Design review: an antibody Fv against a PNPOx-family protein

The target was a pyridoxamine 5'-phosphate oxidase family protein from a Chloroflexota bacterium, possibly one domain of the full sequence. Many members of this family bind flavin cofactors. The binder was an antibody Fv, with heavy chain residues marked H: and light chain residues marked L:. Numbers simply count along each chain and follow no antibody numbering scheme. Residues without a prefix are the target's.

Target sequence: MPEPEARIPDDVIEFLENHTRTILLTLRRDGSPTAHPMTGLYSDGRLSFSTYRKSAKTLNVQRDSRTACLVTTGDDDAHFQAVVYRGRSRVLEGREMPQRGRAGGDTPNVSGGTANRAADRLKTGKRIIIEVSPGEVGFLDEMSKA

Starting binder: VH: QVQLKQSDAELVKPGASVKISCKASGYTFTSKSTHWVKQKPEQGLDWIGYIVLDNGRTKYNEKFKDKVTLTADKSSSTASMHLNSLTSEDSAVYFCKRGLPRLQYWGQGTTLTVSS VL: DILMTQSHKFMSTSVGDRVSITCKASQDVSKYLAWYQQKPGRSPKVLIYSASNRYTGVPDRFTGSGSGTDFTLTISNVQSEDLTDYFCQQRWDYPSTFGVGTKLELK

Co-folded model of the target and the binder:
């Protein structure tokens, strides 16, 4: 039976919607953690990542859905802040990566050529989306130790 | 060091519109939300909403949705609040603030007086 | 909307005393509560975030406690500059809501 999704406080949602720099942690076959620097996009109540179908992170989450993420401010922010996002992941195929919204649209984090190639690979099935349902989510300095 | 400087006090007539500005200095304004708060004399505070300066995303308290429009200008590091169809109920001090839990900076406040 | 209630609009105290100001949420807001101090004619100053974490530069005589629906701001060894207004804010749900405040005044 899947666990109920956690309620995310609205100011945490605000942070997740405005920050994409993420460290994704997955579990290797032996149960040990490994970290993957990623660009994460929060949309529709979930944090998502595009990666290759055959990547280690894809294989890890398919074997063990327990996932943790650290979403952080970028290098150009005056002060460091982070959200811890723990949850359960699943792999979605044939889906387009969520676009970060703005009034009139966002500027991509990558060059136009790189963004176009990533979108093409999602269409052809070489890339998949790892979607993480929220279990425990909050600012790093506000997380319960229990 | 971050400072938020708000525009000067306004005295306006009922039915008019007004723009209150909030300019950030000493920090890159484009990656942070600017929240707006209303305080009537001797009363509590009402949260109005926020705007994210780098992408224009907004969220409004429903009670202000038809009264207030938030805008942003990245080139000048300025967020603005537009109030329309002013009545005496809009007379208040309005504050801008940055929305991170650990990193709160408040503007000095802008007094709006709506008087016939 | 989540209602934040401060049961005492005014509280009397003396310099050197210990005083506790209360705030009650109409529903569970976990630890997502902040305390503010506001002097007349000034902008609010955050004292406590996440129910119990002191904001940078806030003296250790200010202590926040509680979670869920019941929260307390305690001021030990009250100083003359502390005789002003205090209010709480929940950060759990937008619209974020505030208590109407408690004015701490000289007995």
């Amino acid at each position: 039976m899947p666990e109920p999704e956690a309620r995310i406080p609205d100011d945490v949602i605000e942070f997740l919607e405005n920050h994409t720099r993420t460290i994704l942690l997955t579990l290797r076959r032996d149960g040990s953690p490994t970290a993957h620097p990623m660009t994460g996009l929060y949309s529709d109540g979930r944090l998502s990542f595009s990666t290759y179908r055959k990547s280690a992170k894809t294989l890890n989450v398919q074997r063990d859905s327990r996932t943790a993420c650290l979403v952080t401010t970028g290098d150009d922010d005056a002060h460091f802040q982070a959200v811890v996002y723990r949850g359960r992941s699943r792999v979605l195929e044939g889906r387009e990566m969520p676009q970060r919204g703005r009034a009139g649209g966002d500027t991509p984090n990558v060059s136009g050529g790189t963004a176009n190639r990533a979108a093409d690979r999602l269409k052809t099935g070489k890339r998949i989306i790892i979607e993480v349902s929220p279990g425990e989510v909050g600012f790093l300095d506000e997380m319960s130790k229990a | 060091q971050v400072q938020l400087k708000q525009s000067d006090a306004e005295l306006v007539k009922p039915g008019a519109s007004v723009k209150i500005s909030c300019k950030a200095s000493g920090y890159t304004f484009t990656s942070k939300s600017t929240h707006w708060v209303k305080q009537k004399p001797e009363q509590g505070l009402d949260w109005i909403g926020y705007i994210v300066l780098d992408n224009g995303r907004t969220k409004y308290n429903e009670k202000f949705k038809d009264k207030v429009t938030l805008t942003a200008d990245k080139s000048s590091s300025t967020a603005s609040m537009h109030l329309n169809s002013l009545t005496s109920e809009d007379s208040a001090v309005y504050f801008c603030k940055r929305g991170l839990p650990r990193l709160q900076y408040w503007g000095q406040g802008t007094t709006l007086t709506v008087s016939s | 909307d989540i209602l934040m209630t401060q049961s005492h609009k005014f509280m009397s105290t003396s310099v050197g005393d210990r005083v506790s100001i209360t705030c009650k949420a109409s529903q569970d807001v976990s630890k997502y509560l902040a305390w503010y101090q506001q002097k007349p004619g000034r902008s609010p100053k955050v004292l406590i975030y996440s129910a119990s974490n002191r904001y940078t530069g806030v003296p250790d005589r200010f202590t926040g406690s509680g979670s869920g629906t019941d929260f307390t701001l305690t001021i030990s060894n009250v100083q003359s500059e502390d005789l002003t207004d205090y209010f709480c804010q929940q950060r759990w749900d937008y619209p974020s809501t505030f208590g109407v405040g408690t004015k701490l005044e000289l007995k």

The site lay on helical and loop segments near the two ends of the target chain, with help from the loops around D77 to Q81 and R100. It was rich in acid: D10, D11, E14, E17, D141 and E142 all sat there, broken up by the basic R7 and the greasy F15 and F139. In the starting model, H:R57 paired with E17, H:R102 with D141, and L:R91 with D11 and E142, while H:L100 lay against F15 and H:P101 against F139.

Structures and the direction of every binding change were computed, and no measurement has confirmed them. Each mutant was compared with the running best. One predicted to bind better took its place; otherwise its mutations were dropped.

1. H:Y27N + H:Y50F + L:S50N was predicted to leave the hold of the binder on the target looser than in the running best, here the starting binder, which stayed in place. H:Y27 had rested on D77 and A78, H:Y50 on E14, and L:S50 had hydrogen-bonded to E142. None of the three new side chains could be placed reliably in the model, so the contacts do not show which mutation did the harm.

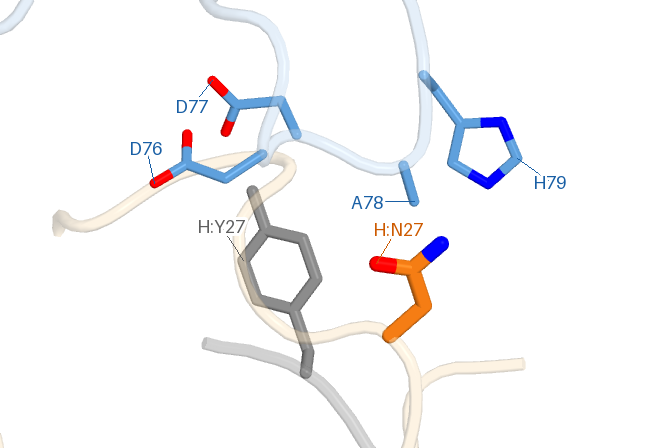
Close-up of H:Y27N near D76, D77, A78 and H79, with the old side chain in gray, the new one in orange and the target's residues in blue. In every panel, a dashed line is a polar contact in that particular model; some don't hold up in repeat predictions, and the text doesn't count them.

2. With H:D54I, binding was predicted to come out about equal to the running best, and the mutation was not kept. H:D54, in CDR-H2, had no steady contact with the target, and neither did the isoleucine. Swapping an acid for a greasy side chain probably mattered little because the position seems to sit outside the working interface.

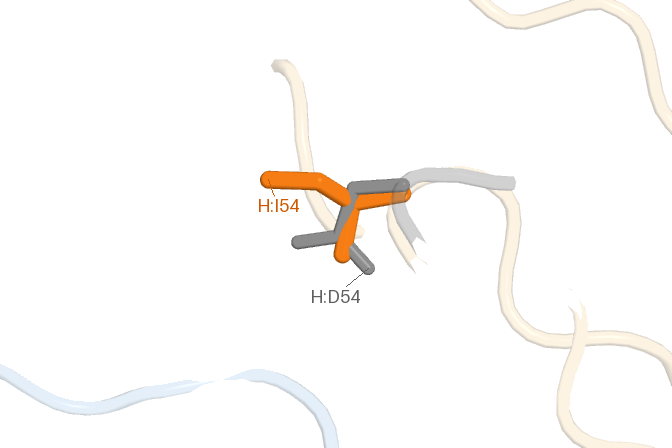
Close-up of H:D54I, with the old binder laid onto the new pose and no target residue near enough to be drawn.

3. L:Y49R was predicted to leave a much weaker binder, so L:Y49 stayed. This framework tyrosine had hydrogen-bonded to D141. The arginine had no dependable modelled position, even with the acids D141 and E142 nearby. As the only mutation, it carried the whole predicted loss; the missing tyrosine hydrogen bond is a plausible cause, though not a proven one.

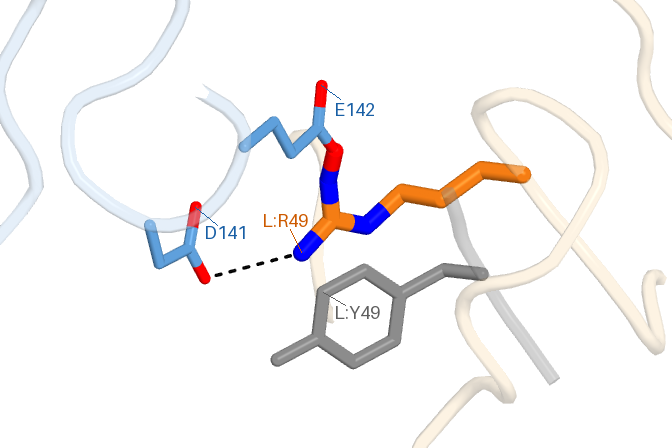
Close-up of L:Y49R beside D141 and E142.

4. If H:G56P were engineered into this binder, the target would be expected to find it an unchanged partner; the running best kept its glycine. H:G56, in CDR-H2, had only grazed A103, and the proline made no lasting contact. With so little at stake there, a neutral result is unsurprising.

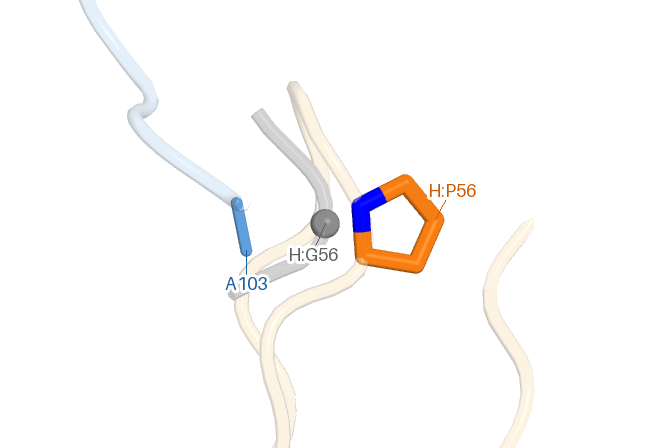
Close-up of H:G56P near A103.

5. In the L:K31N + L:D93E mutant, recognition of the target was predicted to be better, and both mutations were carried forward. L:D93, in CDR-L3, had paired with R7 but also sat near D10, a fellow acid. The longer L:E93 kept the R7 salt bridge without that crowding, which may have eased a repulsion. L:K31, in CDR-L1, had touched E142 and S144 only lightly, and its asparagine made no steady contact at this stage. The two contributions were not separated.

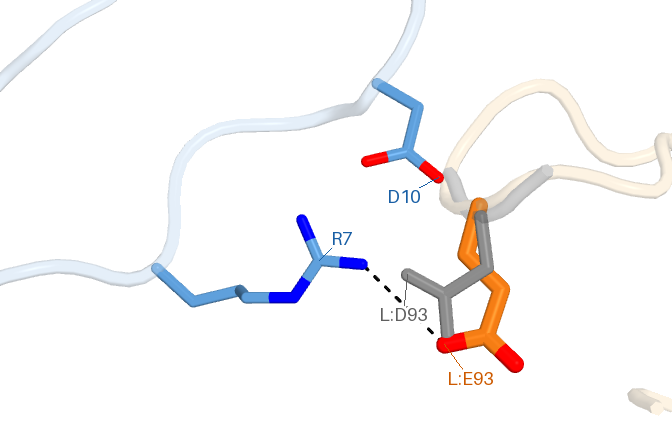
Close-up of L:D93E beside R7 and D10.

6. It seemed from the prediction that the H:L100S + L:S50R mutant bound the target far less strongly than the running best, which was left unaltered. H:L100 had lain against Q81 and F139, and the serine held nothing steadily. L:R50 gave up the hydrogen bond to E142 for a salt bridge with D141 and contact with F139, while L:R91 lost its own salt bridge with E142. Losing the greasy side chain of H:L100 may have cost more than the new charge returned, but the pair was tested only together.

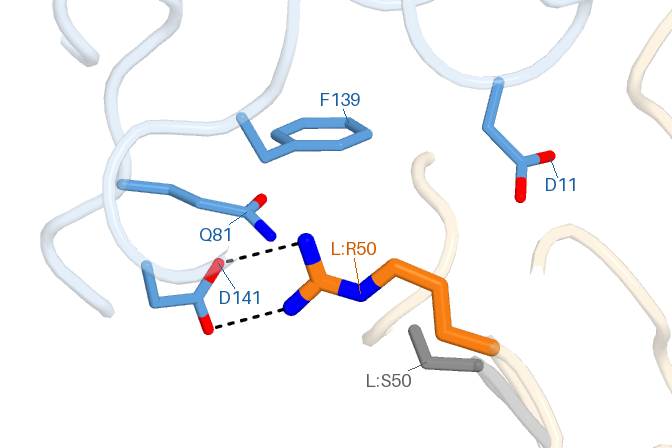
Close-up of L:S50R near D11, Q81, F139 and D141, with the old binder laid onto the new pose.

7. H:S33N + H:V52N + H:P101R was predicted to leave the hold of the binder on the target tighter than in the running best, and all three mutations were carried forward. H:N33 rested on E14 and hydrogen-bonded to N18, where H:S33 had bonded to E14. H:N52 replaced valine's packing on N18 with a hydrogen bond. H:R101 kept proline's contact with F139 and added salt bridges with D141 and E142. A positive charge facing two acids is a likely contributor, though the three were not tested apart.

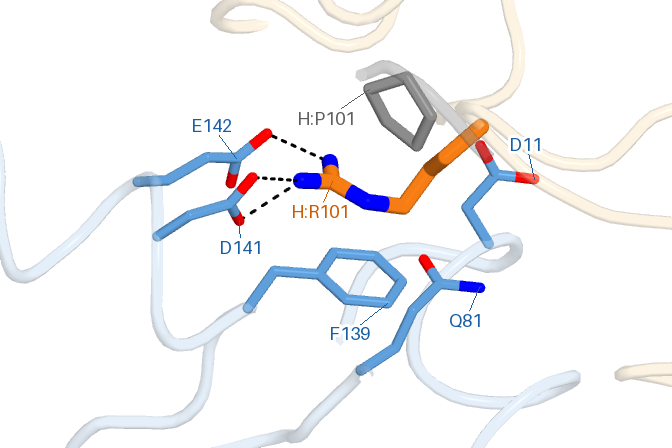
Close-up of H:P101R near D11, Q81, F139, D141 and E142.

8. With H:N33I + H:R101G + L:Y94L, binding was predicted to come out far weaker than for the running best, and all three were dropped. H:I33 still rested on E14 but lost the hydrogen bond to N18. H:G101 gave up F139 and both salt bridges, leaving a slight touch on Q81. L:L94 stayed against D10 but lost tyrosine's hydrogen bond to E14. The missing charge at H:101 is one probable cause among several.

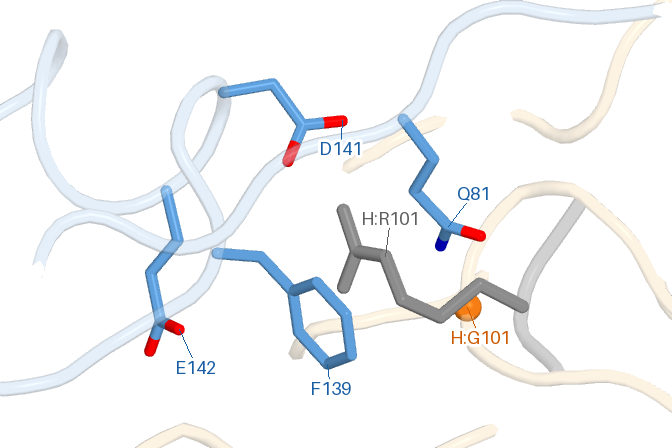
Close-up of H:R101G near Q81, F139, D141 and E142.

9. H:N33Y + H:L100F + H:R101P was predicted to leave a much weaker binder, and the running best stood. H:Y33 packed against E14 and N18 without asparagine's hydrogen bond. H:L100, by then resting on D11, E14 and F15, became a phenylalanine touching F15, Q81 and F139. H:P101 kept F139 but lost the salt bridges with D141 and E142. H:R102 picked up a salt bridge with D141, evidently not enough to compensate.

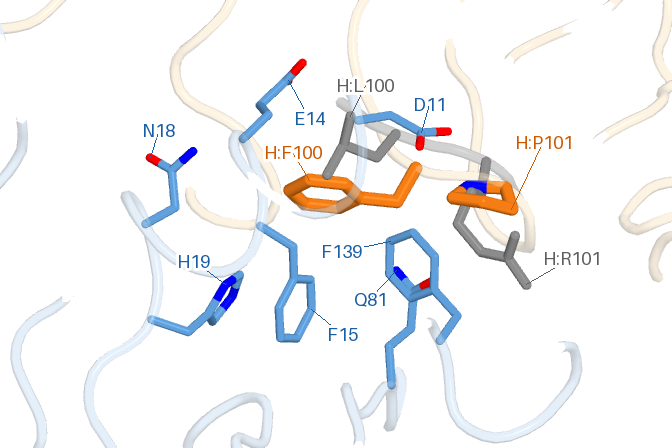
Close-up of H:L100F and H:R101P near D11, E14, F15, N18, H19, Q81 and F139.

10. If H:S31N + H:N55H + H:L100F were engineered into this binder, the target would be expected to find it a looser partner, so none was kept. H:N31 retained the hydrogen bond to E14 but shifted its packing to N18. H:H55 still touched G101 but lost a backbone-to-backbone hydrogen bond with R102. H:F100 kept leucine's contacts and added F139. More greasy contact therefore did not bring a predicted gain, and the listed changes do not say which mutation was to blame.

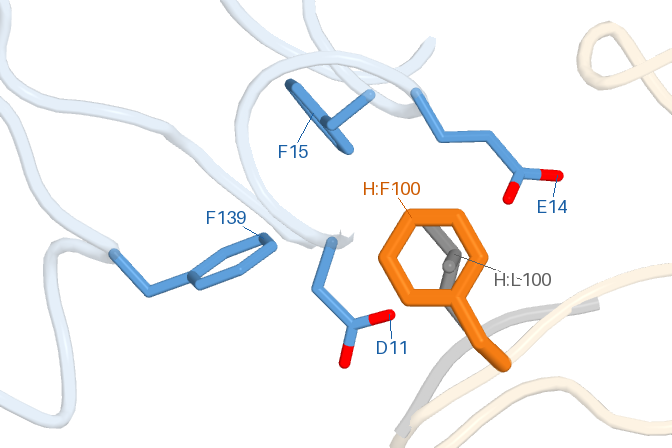
Close-up of H:L100F near D11, E14, F15 and F139.

11. In the H:L100S + L:S50K mutant, recognition of the target was predicted to be far poorer, and neither mutation was retained. H:S100 kept only a faint touch on D11 in place of leucine's packing on D11, E14 and F15. L:K50 formed a salt bridge with E142 where serine had made a hydrogen bond. That added pairing did not rescue the mutant, and the small, polar serine at H:100 probably left the greasy contact unfilled.

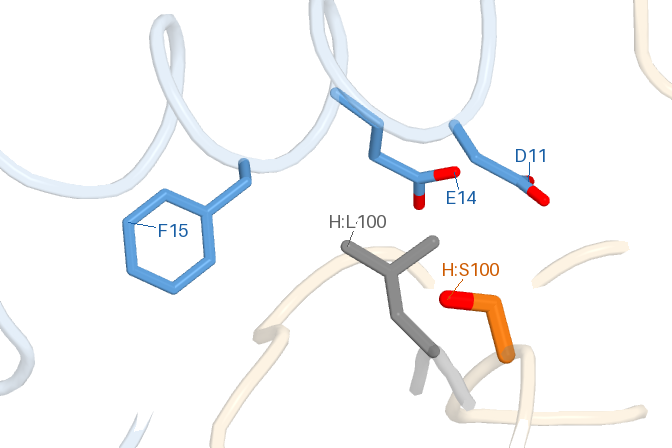
Close-up of H:L100S near D11, E14 and F15.

12. It seemed from the prediction that the H:Y50R + H:L100Y + L:E93S mutant bound the target less strongly than the running best, which did not change. H:R50 gained a salt bridge with E17, where tyrosine had made only slight contact. H:Y100 rested on E14, F15 and F139, giving up D11. L:S93 replaced the salt bridge to R7 with a hydrogen bond. Losing the negative charge opposite R7 may have contributed, but the mutations were not separated.

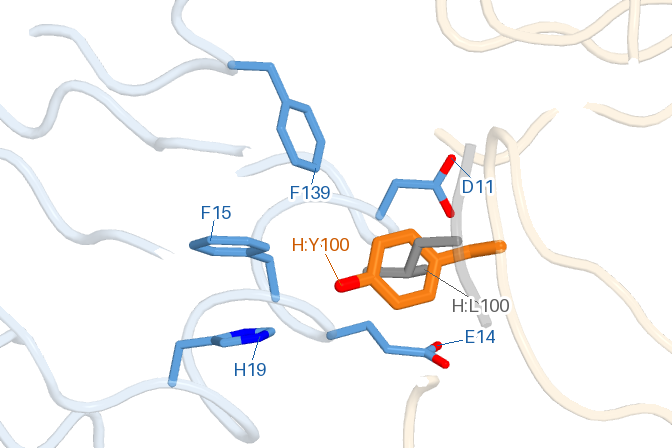
Close-up of H:L100Y near D11, E14, F15, H19 and F139.

13. H:T28R + L:Y32L was predicted to leave the hold of the binder on the target far looser than in the running best, and both were discarded. H:R28 only brushed D76 and D77, forming no salt bridge, where threonine had rested on D77. L:Y32 had covered P9, D11, V12 and F139; the leucine reached only P9 and D11. The smaller side chain, without an aromatic ring, probably covered less of the site.

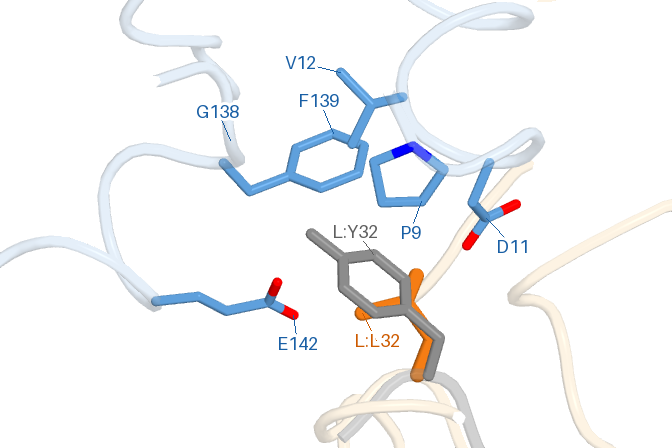
Close-up of L:Y32L near P9, D11, V12, G138, F139 and E142.

14. With H:R57L + L:S50D, binding was predicted to come out weaker than for the running best, and the two were left out. H:R57 had paired with E17; the leucine had no charge to do so and lay against G101 instead. L:D50 replaced serine's hydrogen bond to E142 with an acid close to both D11 and E142. Both changes moved charge the wrong way for an acidic surface, a likely reason for the loss.

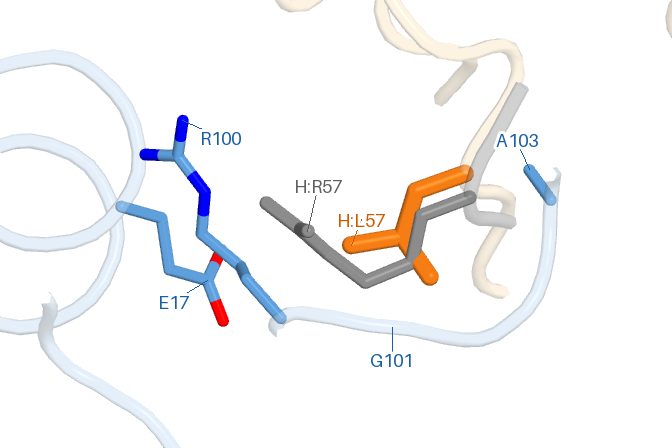
Close-up of H:R57L near E17, R100, G101 and A103.

15. H:N55E + H:G56W + H:R101S was predicted to leave a weaker binder, and the running best was retained. H:E55 gained a salt bridge with R100, and H:W56 settled on R102 and A103. H:S101, however, lost F139 and the salt bridges with D141 and E142, keeping only a backbone hydrogen bond to D11. The whole modelled pose also shifted, so the loss cannot be pinned on one position.

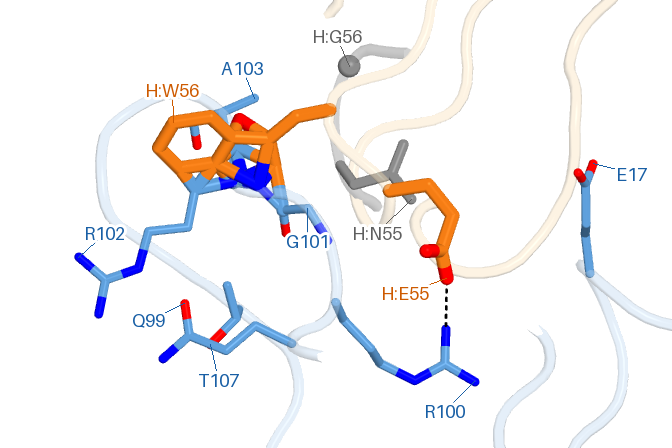
Close-up of H:N55E and H:G56W near E17, Q99, R100, G101, R102, A103 and T107, with the old binder laid onto the new pose.

16. If H:R57W + H:R101Y were engineered into this binder, the target would be expected to find it a looser partner, and both arginines stayed. H:W57 exchanged the salt bridge with E17 for contact with R102. H:Y101 rested on F139 and E142 and hydrogen-bonded to the backbone of E142, but could not replace the charge pairing with D141 and E142. Losing two positive charges beside acids probably outweighed the aromatic contacts.

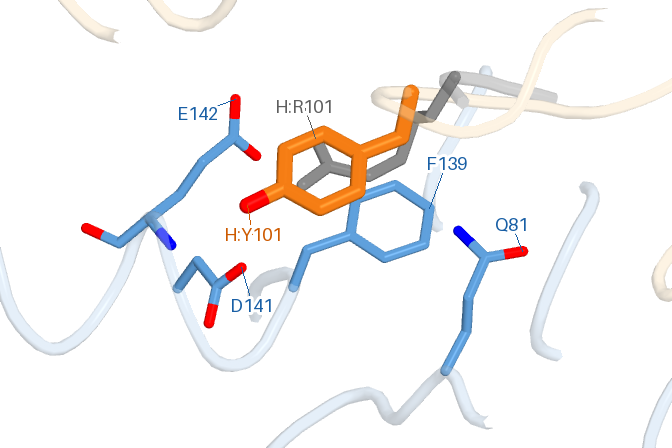
Close-up of H:R101Y near Q81, F139, D141 and E142.

17. In the L:Y94K mutant, recognition of the target was predicted to be better, and the mutation was carried forward. L:Y94, in CDR-L3, had rested on D10, with a backbone hydrogen bond to it and a side-chain one to E14. The lysine gave up both bonds, stayed against D10 and formed a salt bridge with it. Since this was the only mutation, the predicted gain belongs to it, and opposite charge at D10 is the likely reason.

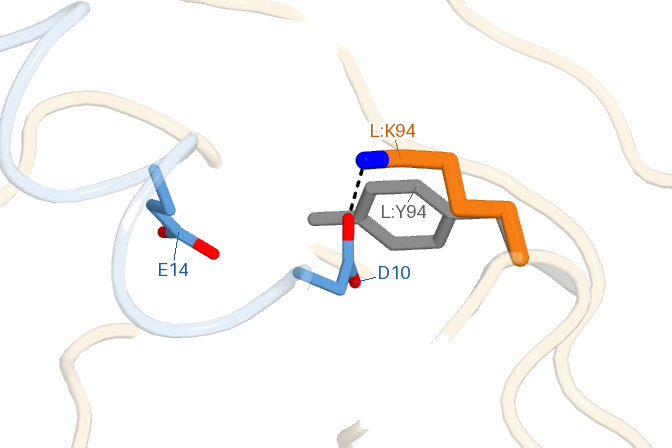
Close-up of L:Y94K beside D10 and E14.

The overall best was this last mutant, carrying H:S33N, H:V52N, H:P101R, L:K31N, L:D93E and L:Y94K. It was predicted to bind far better than the starting binder.

Final binder: VH: QVQLKQSDAELVKPGASVKISCKASGYTFTSKNTHWVKQKPEQGLDWIGYINLDNGRTKYNEKFKDKVTLTADKSSSTASMHLNSLTSEDSAVYFCKRGLRRLQYWGQGTTLTVSS VL: DILMTQSHKFMSTSVGDRVSITCKASQDVSNYLAWYQQKPGRSPKVLIYSASNRYTGVPDRFTGSGSGTDFTLTISNVQSEDLTDYFCQQRWEKPSTFGVGTKLELK

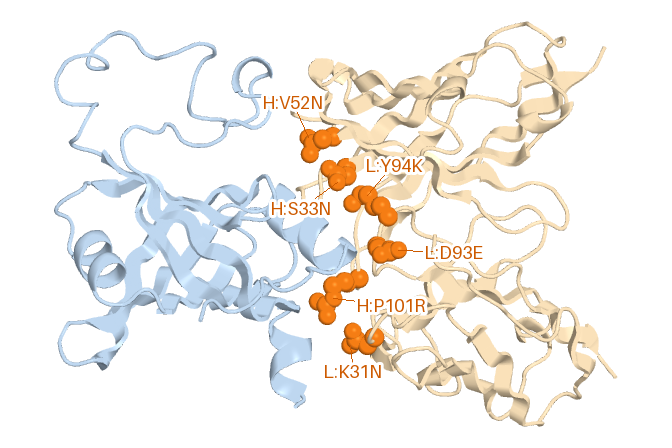
The whole final complex, with the target in pale blue, the binder in pale orange and the side chains that differ from the start as orange spheres.

What this target wants from a binder, as far as the predictions go, is positive charge placed against its acids. The clearest case is L:94, where lysine opposite D10 was favored on its own. Arginine at H:101, facing D141 and E142 and touching F139, arrived in a winning group, and glycine, proline, serine and tyrosine there all appeared in losing ones. Arginine at H:57, paired with E17, is also worth keeping: leucine and tryptophan both came with losses, though never alone.

Charge is not a general remedy. Arginine at L:49 was strongly disfavored by itself, so that tyrosine should stay. At L:50, asparagine, arginine, lysine and aspartate all sat in losing groups, which makes serine the safer choice without proving it best. The basic R7 is the exception on the target's side and favors an acid at L:93, with glutamate looking better than aspartate or serine, although neither comparison was isolated.

H:100 favors leucine. Serine accompanied large predicted losses, and phenylalanine and tyrosine brought no gain, always with other mutations present. Tyrosine at L:32 seems valuable for its broad contact. Asparagines at H:33 and H:52 suit the polar ground around E14 and N18, and at H:33 isoleucine and tyrosine both came in losing groups. H:54 tolerated isoleucine and H:56 tolerated proline, so those positions offer freedom more than affinity. The predictions favor keeping these anchors and testing further changes one at a time.